# Designing an antibody against a bacterial ferredoxin

Target, a bacterial ferredoxin: MTNMTHAHSHPDTCFTCAEACERCVTACLEMGDQDSKHHDLTLCIQLCRDCADICTLCGRLDARGSQFSKQFMQLCADVCEACATECEKHADHHAHCKACAEACRRCAEECRQMAN

Starting antibody Fv, numbered sequentially along each chain: VH: EVQLQQSGPELVQPGASVKISCKTSGYIEDVGFLHWVKQSHGKSLEWIGGISTRRGEASYKQSFKDKATLTVDKSSSTAYMELNSLTSEDSAVYYCATLTFDYWGQGTLVTVSA VL: DILLTQSPAILSVSPGERVSFSCRASQSVSDALHWFQQRINGSPRLLIEYASKLASGIPSRFSGSGSGTDFTLTINSVESEDIADYYCQQSKSLPRTFGSGTKLEIK

Structure prediction before any mutation:
């Protein structure tokens, strides 16, 4: 943060991704096995939980200028890619999975650009 | 939706420098990241590098590290690419684009006279 | 750097025909392969991202497939407005790289 003379929101891609993943997990758990058509969301839930944690830490390390931030961004990009790929399998039926996949794709792209 | 407006064509002499601008329609910090791409006549696209519009941190393809300099001016919501020591091989159309390449500038033709 | 090889260099088809464009990567890019259209005097336009996801505003006659090293862009019924150059791009590793392009012509 270098200049605070004008105020506006700067959406952080990592924190936005973490929020989308948390909403996706919650939505998937609320759906459960109540659907009359069997729908296995287990891997989606597992990856979204991991991705939410990883993206949250990534955003925090970046904000404090940690010497480990760029190394961590490489892992964050890989986890976001895996999460996005899994969420995309469910995107046609689950709006939160679609939103999560999109946020994860952007986060992975930004992390790969910034990790060097 | 993001609009990227680039500066107009440049006709320059060998050995000179040129500075190309890419102005965003809103606050450039909200764009997050901008790429720069070269397209020589009749050839494919080549990634030059990119810059974080929030941090001003640039990264470059190795072959462009000594050729291009990327900057951002937040107060004017404009990104710049400066190309130095121009030769005929630098004659090309140069584009700026957003992180996922879903929005592109209109391109800037640079012609280095023989 | 990851090399993207596009083939053929030129495709000539009649309106209404189905056409496919090939892109091969020198190593796996997973699904991080994207397709662009560039009409004469125009900027590139994103068509497909992540191998198969249709970009916003792109007609459904365009589709993409593949994973790893072999990718295909398909136009299921070519229209005259599809006359353009087509490029693939990978975003799996830096530097980002583009294929050499395939030119689509109408007979």
């Amino acid at each position: 943060m270098t200049n605070m003379t004008h105020a506006h929101s700067h959406p952080d891609t990592c924190f936005t991704c973490a929020e989308a993943c948390e909403r996706c997990v919650t939505a998937c758990l609320e759906m459960g096995d109540q659907d009359s058509k069997h729908h296995d969301l287990t891997l989606c839930i597992q990856l979204c939980r991991d991705c939410a944690d990883i993206c949250t830490l990534c955003g925090r390390l970046d904000a404090r200028g940690s010497q480990f931030s760029k190394q961590f961004m490489q892992l964050c990009a890989d986890v976001c890619e895996a999460c996005a790929t899994e969420c995309e399998k469910h995107a046609d039926h689950h709006a939160h999975c679609k939103a999560c996949a999109e946020a994860c794709r952007r986060c992975a792209e930004e992390c790969r650009q910034m990790a060097n | 939706e993001v609009q990227l407006q680039q500066s107009g064509p440049e006709l320059v002499q060998p050995g000179a420098s040129v500075k190309i601008s890419c102005k965003t329609s809103g606050y450039i910090e909200d764009v997050g990241f901008l790429h720069w791409v070269k397209q020589s006549h009749g050839k494919s696209l080549e990634w030059i590098g990119g810059i974080s519009t929030r941090r001003g941190e640039a990264s470059y393809k190795q072959s462009f590290k000594d050729k291009a300099t990327l900057t951002v001016d937040k107060s004017s919501s404009t990104a710049y690419m400066e190309l130095n020591s121009l030769t005929s091989e630098d004659s090309a159309v140069y584009y700026c684009a957003t992180l996922t390449f879903d929005y592109w500038g209109q391109g800037t033709l640079v012609t280095v006279s023989a | 750097d990851i090399l993207l090889t596009q083939s053929p260099a030129i495709l000539s088809v009649s309106p209404g025909e189905r056409v496919s464009f090939s892109c091969r990567a020198s190593q796996s890019v997973s699904d991080a392969l994207h397709w662009f259209q560039q009409r004469i005097n125009g900027s590139p336009r994103l068509l497909i991202e992540y191998a198969s996801k249709l970009a916003s505003g792109i007609p459904s006659r365009f589709s993409g497939s593949g994973s790893g090293t072999d990718f295909t862009l398909t136009i299921n019924s070519v229209e005259s407005e599809d006359i353009a150059d087509y490029y693939c791009q990978q975003s799996k590793s830096l530097p980002r790289t583009f294929g050499s392009g395939t030119k689509l012509e109408i007979k």

All structures and binding outcomes here come from computation, and none has been measured.

## CDR-H3 and the surrounding loops

Q: What happens on changing VH leucine 99 to threonine?

A: Predicted affinity decreases sharply. Leu99 lies against target Glu109 and Glu110, whereas the mutant has no reliable binding pose. Shorter, polar threonine probably cannot cover the carbon portions of those glutamates as leucine does.

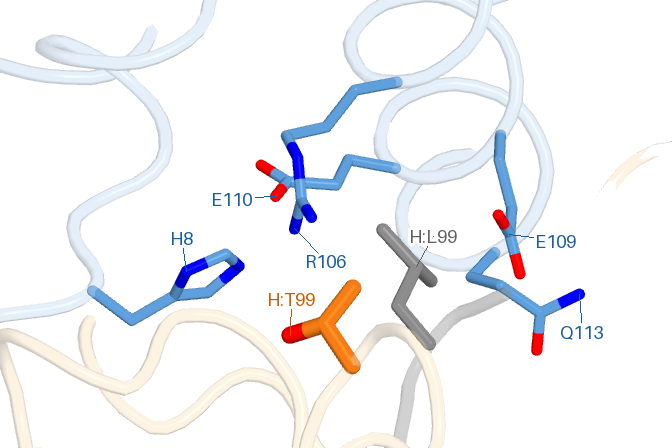
VH leucine 99 to threonine, with the old side chain gray, the new one orange, and target His8, Arg106, Glu109, Glu110 and Gln113 blue. Throughout, dashed lines are the polar contacts of just the one model drawn; a bond that most other predictions lack is treated as absent in the text.

Q: How does a mutant combining VH aspartate 30 to lysine, VH glutamate 57 to lysine and VL aspartate 31 to glutamine fare?

A: It underperforms in silico, and its pose shifts. Salt bridges from VH Glu57 to target Lys70 and from VL Asp31 to target Arg105 disappear. VH Lys57 reaches target Asn116 but sits near the like-charged Lys70, VL Gln31 only grazes target Glu102, and VH Lys30 finds no lasting partner. The lost charge pairs are a plausible cause.

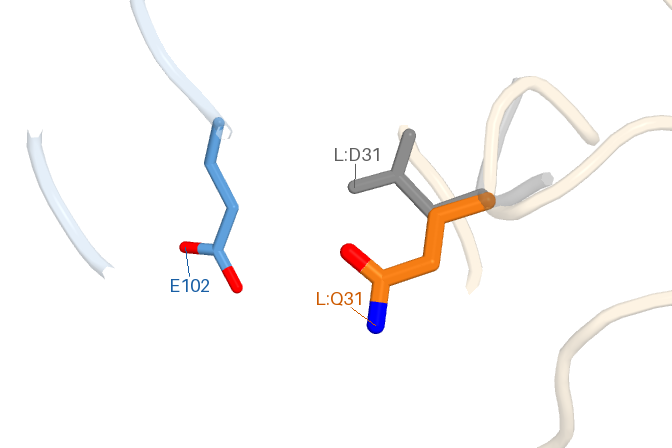
VL aspartate 31 to glutamine near target Glu102, with the parent overlaid on the new pose.

Q: What about VH tyrosine 27 to leucine with VH phenylalanine 33 to arginine?

A: The pair is predicted to weaken binding greatly. In the parent, Tyr27 rests on target His6 and Phe33 on target Gln113. The mutant cannot be placed with confidence. Burying a charge at position 33 may be costly, though neither mutation is tested alone.

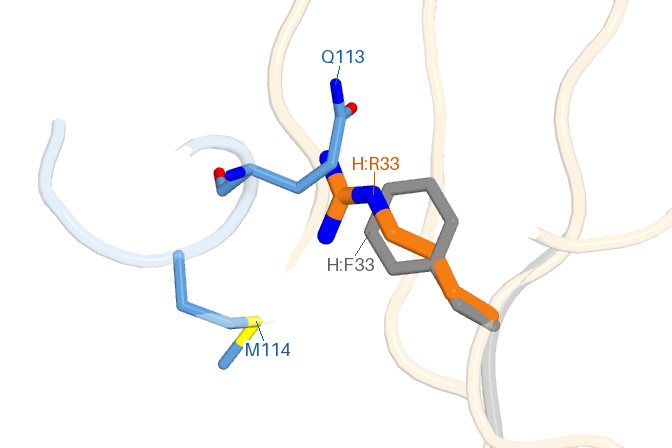
VH phenylalanine 33 to arginine, overlaid on the parent's pose near target Gln113 and Met114.

Q: What follows from VH tyrosine 27 to histidine with VH leucine 99 to valine?

A: Predicted affinity falls steeply. The parent's contacts with target His6, Glu109 and Glu110 give way to an uncertain pose. Valine is nonpolar but, like threonine, short and branched near the backbone, suggesting that position 99 needs leucine's reach. VH His27 may also contribute.

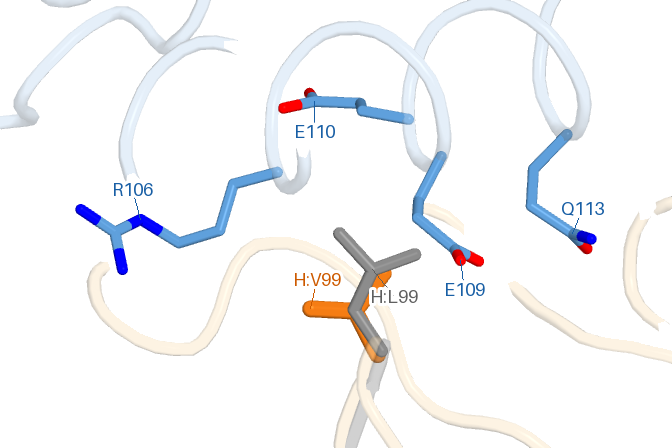
VH leucine 99 to valine, overlaid on the parent's pose near target Arg106, Glu109, Glu110 and Gln113.

## CDR-H1

Q: What does VH glycine 32 to glutamine do?

A: Predicted affinity is about unchanged, so the parent stays. Glycine has no steady partner, while glutamine hydrogen-bonds to target Thr13 and Arg106. However, VH Glu29 loses its packing against target His10. That loss, or the cost of stripping water from polar groups, may cancel the gain.

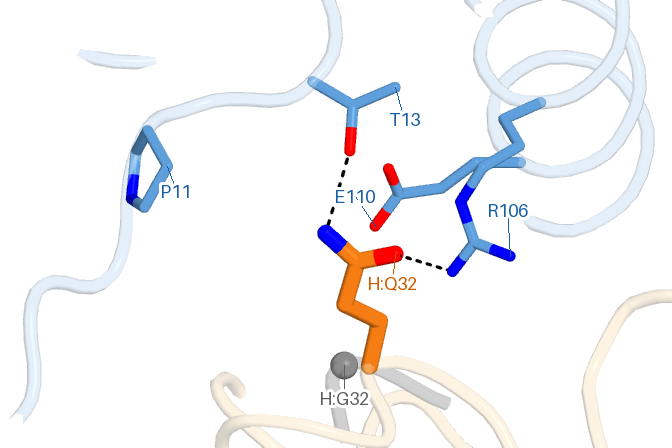
VH glycine 32 to glutamine near target Pro11, Thr13, Arg106 and Glu110.

Q: And VH tyrosine 27 to phenylalanine?

A: The mutant performs much like the parent in silico and is not kept. Without its hydroxyl, the ring no longer stays against target His6, and VH Glu29 again leaves target His10. These contacts near the target's N-terminus appear to contribute little.

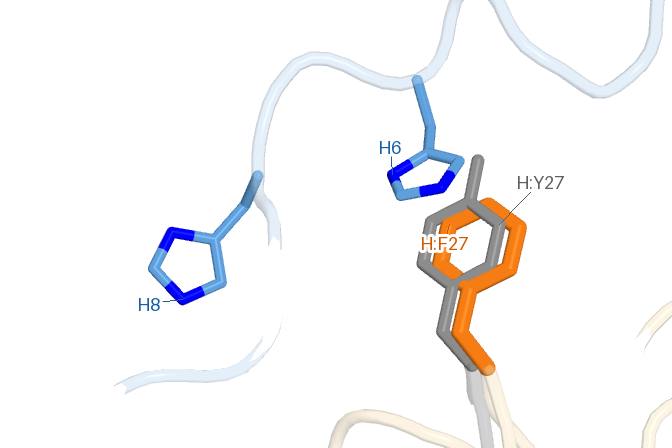
VH tyrosine 27 to phenylalanine near target His6 and His8.

Q: What is the effect of VH phenylalanine 33 to isoleucine?

A: It is predicted to strengthen binding, and this mutant becomes the parent. Isoleucine keeps the contact with target Gln113 and adds Glu110. Backbone hydrogen bonds form from VH Asp30 and Val31 to target Arg106, and from VH Gly50 to target Gln113. VH His35 and VL Tyr50 lose some packing, but the smaller side chain seems to let the loops settle closer.

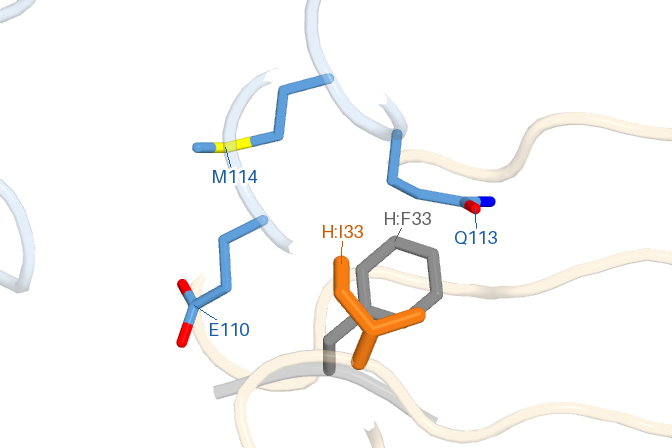
VH phenylalanine 33 to isoleucine near target Glu110, Gln113 and Met114.

## CDR-H2 and neighbouring loops

Q: What happens with VH glycine 50 to isoleucine, VL serine 30 to aspartate and VL lysine 53 to asparagine?

A: Predicted affinity decreases greatly, with no dependable pose. In the parent, VH Gly50 hydrogen-bonds through its backbone to target Gln113, VL Ser30 bonds to target Glu81, and VL Lys53 brushes target Glu88 and Glu102. Isoleucine could crowd Gln113, while both VL mutations add net negative charge beside glutamates.

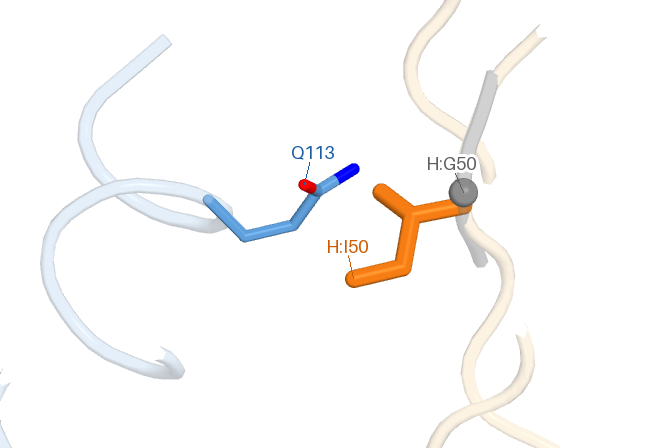
VH glycine 50 to isoleucine, overlaid on the parent's pose near target Gln113.

Q: How do VH glycine 32 to histidine and VH glycine 50 to asparagine fare together?

A: They underperform badly in silico. Gly32 lies just within reach of target Arg106 and Glu110, and Gly50 bonds to target Gln113, but the mutant's placement is uncertain. Position 32 accepted glutamine earlier, so crowding at position 50 is a reasonable suspect, although histidine may also fit poorly.

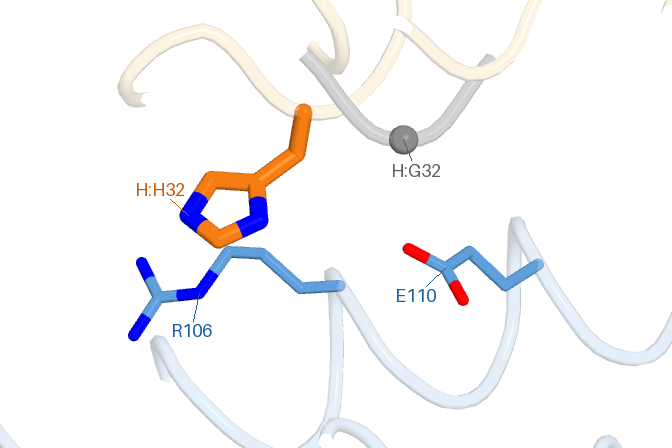
VH glycine 32 to histidine near target Arg106 and Glu110.

Q: What comes of three VH mutations: tyrosine 27 to threonine, aspartate 30 to tryptophan and histidine 35 to threonine?

A: Together they are predicted to weaken binding. Tyr27's packing on target His8 and His10 disappears, as does His35's light touch on target Gln113. Trp30 rests on target His8 but gives up Asp30's hydrogen bonds to target His10 and Arg106. Further bonds to target Thr13, Arg106 and Gln113 vanish, and one new ring contact apparently cannot compensate.

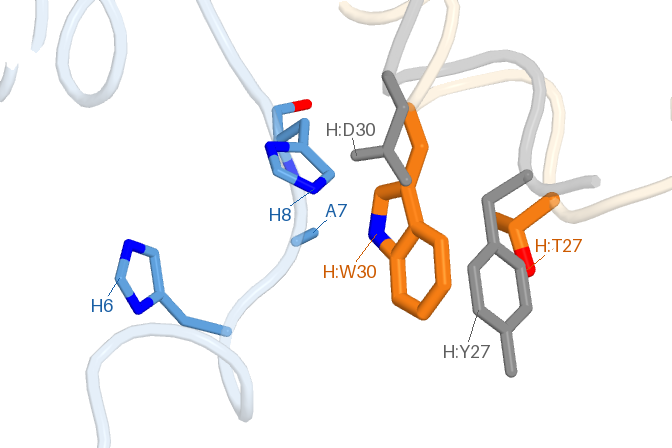
VH aspartate 30 to tryptophan and tyrosine 27 to threonine near target His6, Ala7 and His8, with the parent overlaid on the new pose.

Q: What about VH tyrosine 27 to arginine, VH isoleucine 33 to phenylalanine and VL tyrosine 50 to leucine?

A: Predicted affinity drops markedly, and no convincing pose emerges. VH Tyr27's ring leaves the target histidines, and the earlier gain at VH position 33 is reversed. VL Tyr50 normally lies on target Arg105 and hydrogen-bonds to Glu109, a bond leucine cannot make. Any of these could contribute.

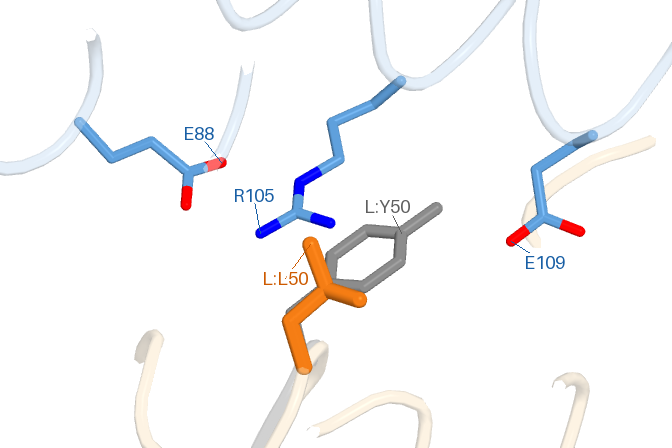
VL tyrosine 50 to leucine, overlaid on the parent's pose near target Glu88, Arg105 and Glu109.

Q: What does VH arginine 55 to threonine do?

A: Binding is predicted to weaken. Arg55 forms a salt bridge with target Asp62 and packs against Met114, whereas short, neutral threonine holds neither. VH Asp30 and Val31 also lose hydrogen bonds, despite new contacts from VH Arg54 and Ser59. Length and positive charge both seem useful here.

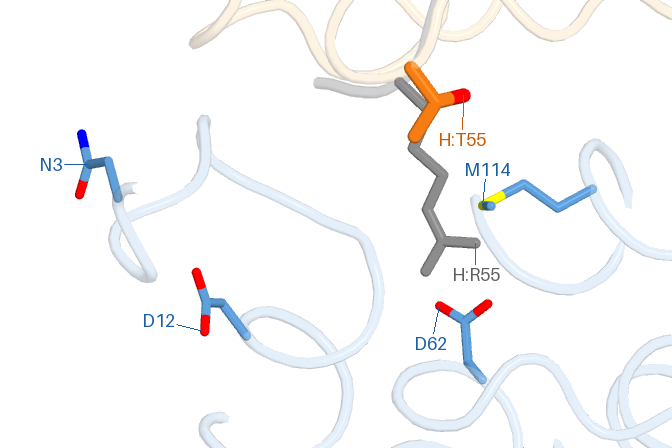
VH arginine 55 to threonine near target Asn3, Asp12, Asp62 and Met114.

## The loops facing target Glu109, Glu110 and Met114

Q: What follows from VL tyrosine 50 to tryptophan with VL lysine 92 to tyrosine?

A: The mutant underperforms by a wide margin in silico, and its pose is unresolved. Tryptophan lacks the hydroxyl that Tyr50 offers target Glu109. Replacing Lys92 removes a salt bridge with target Glu81, though also a like-charge encounter with target Arg112. The lost polar partners may explain the result.

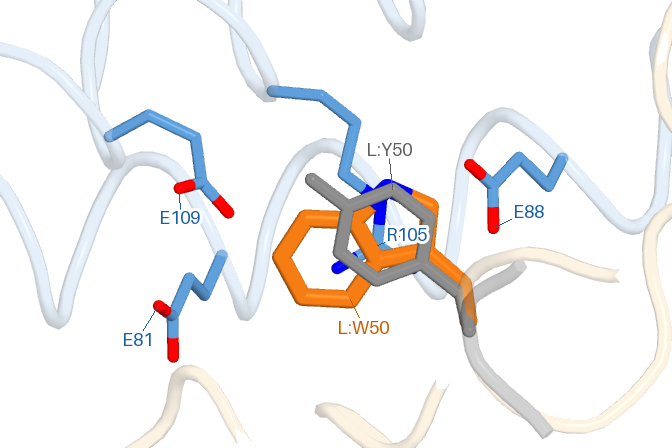
VL tyrosine 50 to tryptophan near target Glu81, Glu88, Arg105 and Glu109.

Q: How does VH isoleucine 33 to asparagine fare with VH arginine 55 to lysine?

A: Predicted affinity decreases sharply. Lys55 preserves arginine's contacts with target Asp62 and Met114, but Asn33 only skims target Glu110 and Gln113, where isoleucine packed. Hydrogen bonds to target Thr13, Glu81 and Arg106 also go. This points toward lost nonpolar packing at position 33.

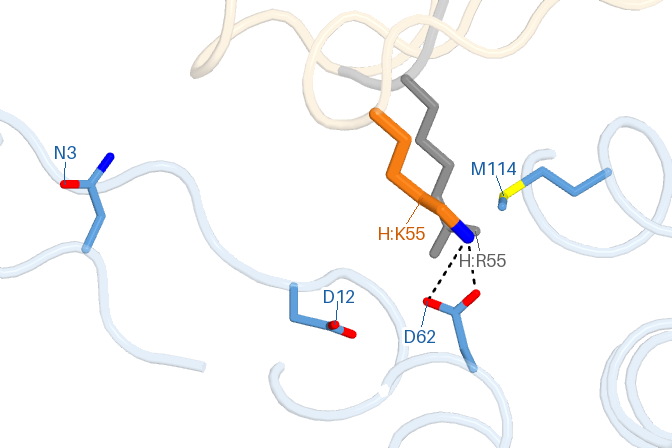
VH arginine 55 to lysine near target Asn3, Asp12, Asp62 and Met114.

Q: What happens with VH glycine 32 to serine and VH threonine 100 to leucine?

A: The pair outperforms in silico and is carried forward. Ser32 turns a glancing contact into a hydrogen bond with target Glu110. Leu100 packs against target Arg106 and Glu109, where threonine had no steady contact. These gains seem to outweigh lost hydrogen bonds to target Arg106 and Thr13, though their separate shares are unknown.

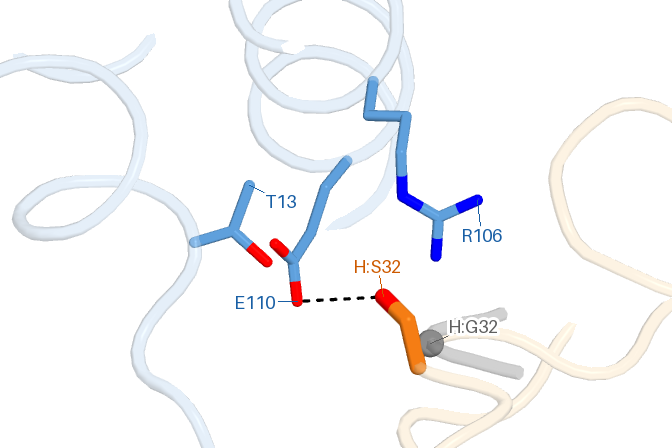
VH glycine 32 to serine near target Thr13, Arg106 and Glu110.

Q: What about VH arginine 55 to lysine, VL serine 91 to arginine and VL arginine 96 to serine?

A: Predicted affinity increases, and all three are kept. The salt bridge to target Glu109 moves from VL position 96 to 91, where arginine replaces serine's hydrogen bond and adds packing. VH Lys55 retains target Asp62 and Met114 without arginine's close approach to target Lys70. VH Ile33, His35 and Arg54 gain contacts, while VH Gly50 and VL Ser30 lose hydrogen bonds. Better charge placement is a plausible explanation, but no single mutation can take the credit.

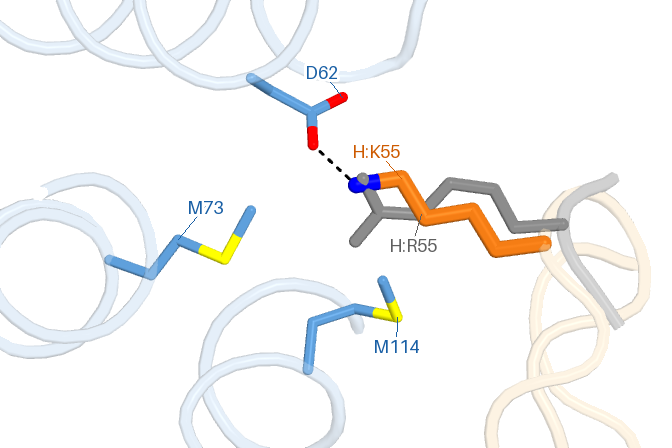
VH arginine 55 to lysine near target Asp62, Met73 and Met114.

## The whole interface

That last mutant is the best overall, with a confidently modelled interface and far stronger predicted binding than the start. It carries VH Ser32, Ile33, Lys55 and Leu100, plus VL Arg91 and Ser96.

Final design: VH: EVQLQQSGPELVQPGASVKISCKTSGYIEDVSILHWVKQSHGKSLEWIGGISTRKGEASYKQSFKDKATLTVDKSSSTAYMELNSLTSEDSAVYYCATLLFDYWGQGTLVTVSA VL: DILLTQSPAILSVSPGERVSFSCRASQSVSDALHWFQQRINGSPRLLIEYASKLASGIPSRFSGSGSGTDFTLTINSVESEDIADYYCQQRKSLPSTFGSGTKLEIK

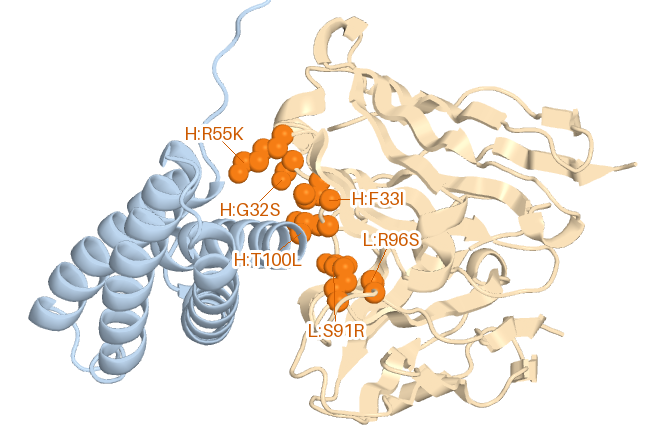
The final complex, with the target pale blue, the binder pale orange, and side chains that differ from the start as orange spheres.

The predictions favor a binder centred on the target helix spanning Arg105 to Met114. Nonpolar side chains cover it: leucines at VH 99 and 100 over Arg106 and Glu109, and isoleucine at VH 33 over Glu110, Gln113 and Met114. Polar partners meet the charged tips, with VL Tyr50 and Arg91 at target Glu109, and VH Ser32 and Arg54 at target Glu110.

Around this core, the favored designs pair opposite charges: a long, positive VH 55 with target Asp62, VH Glu57 with target Lys70, VL Asp31 with target Arg105, and VL Lys92 with target Glu81.

The predictions argue against shortening VH 99 or placing a short, neutral residue at VH 55. Less certainly, since these mutations came in combinations, they disfavor polar or charged residues at VH 33, bulk at VH 50, replacing VL Tyr50 and breaking the outer salt bridges.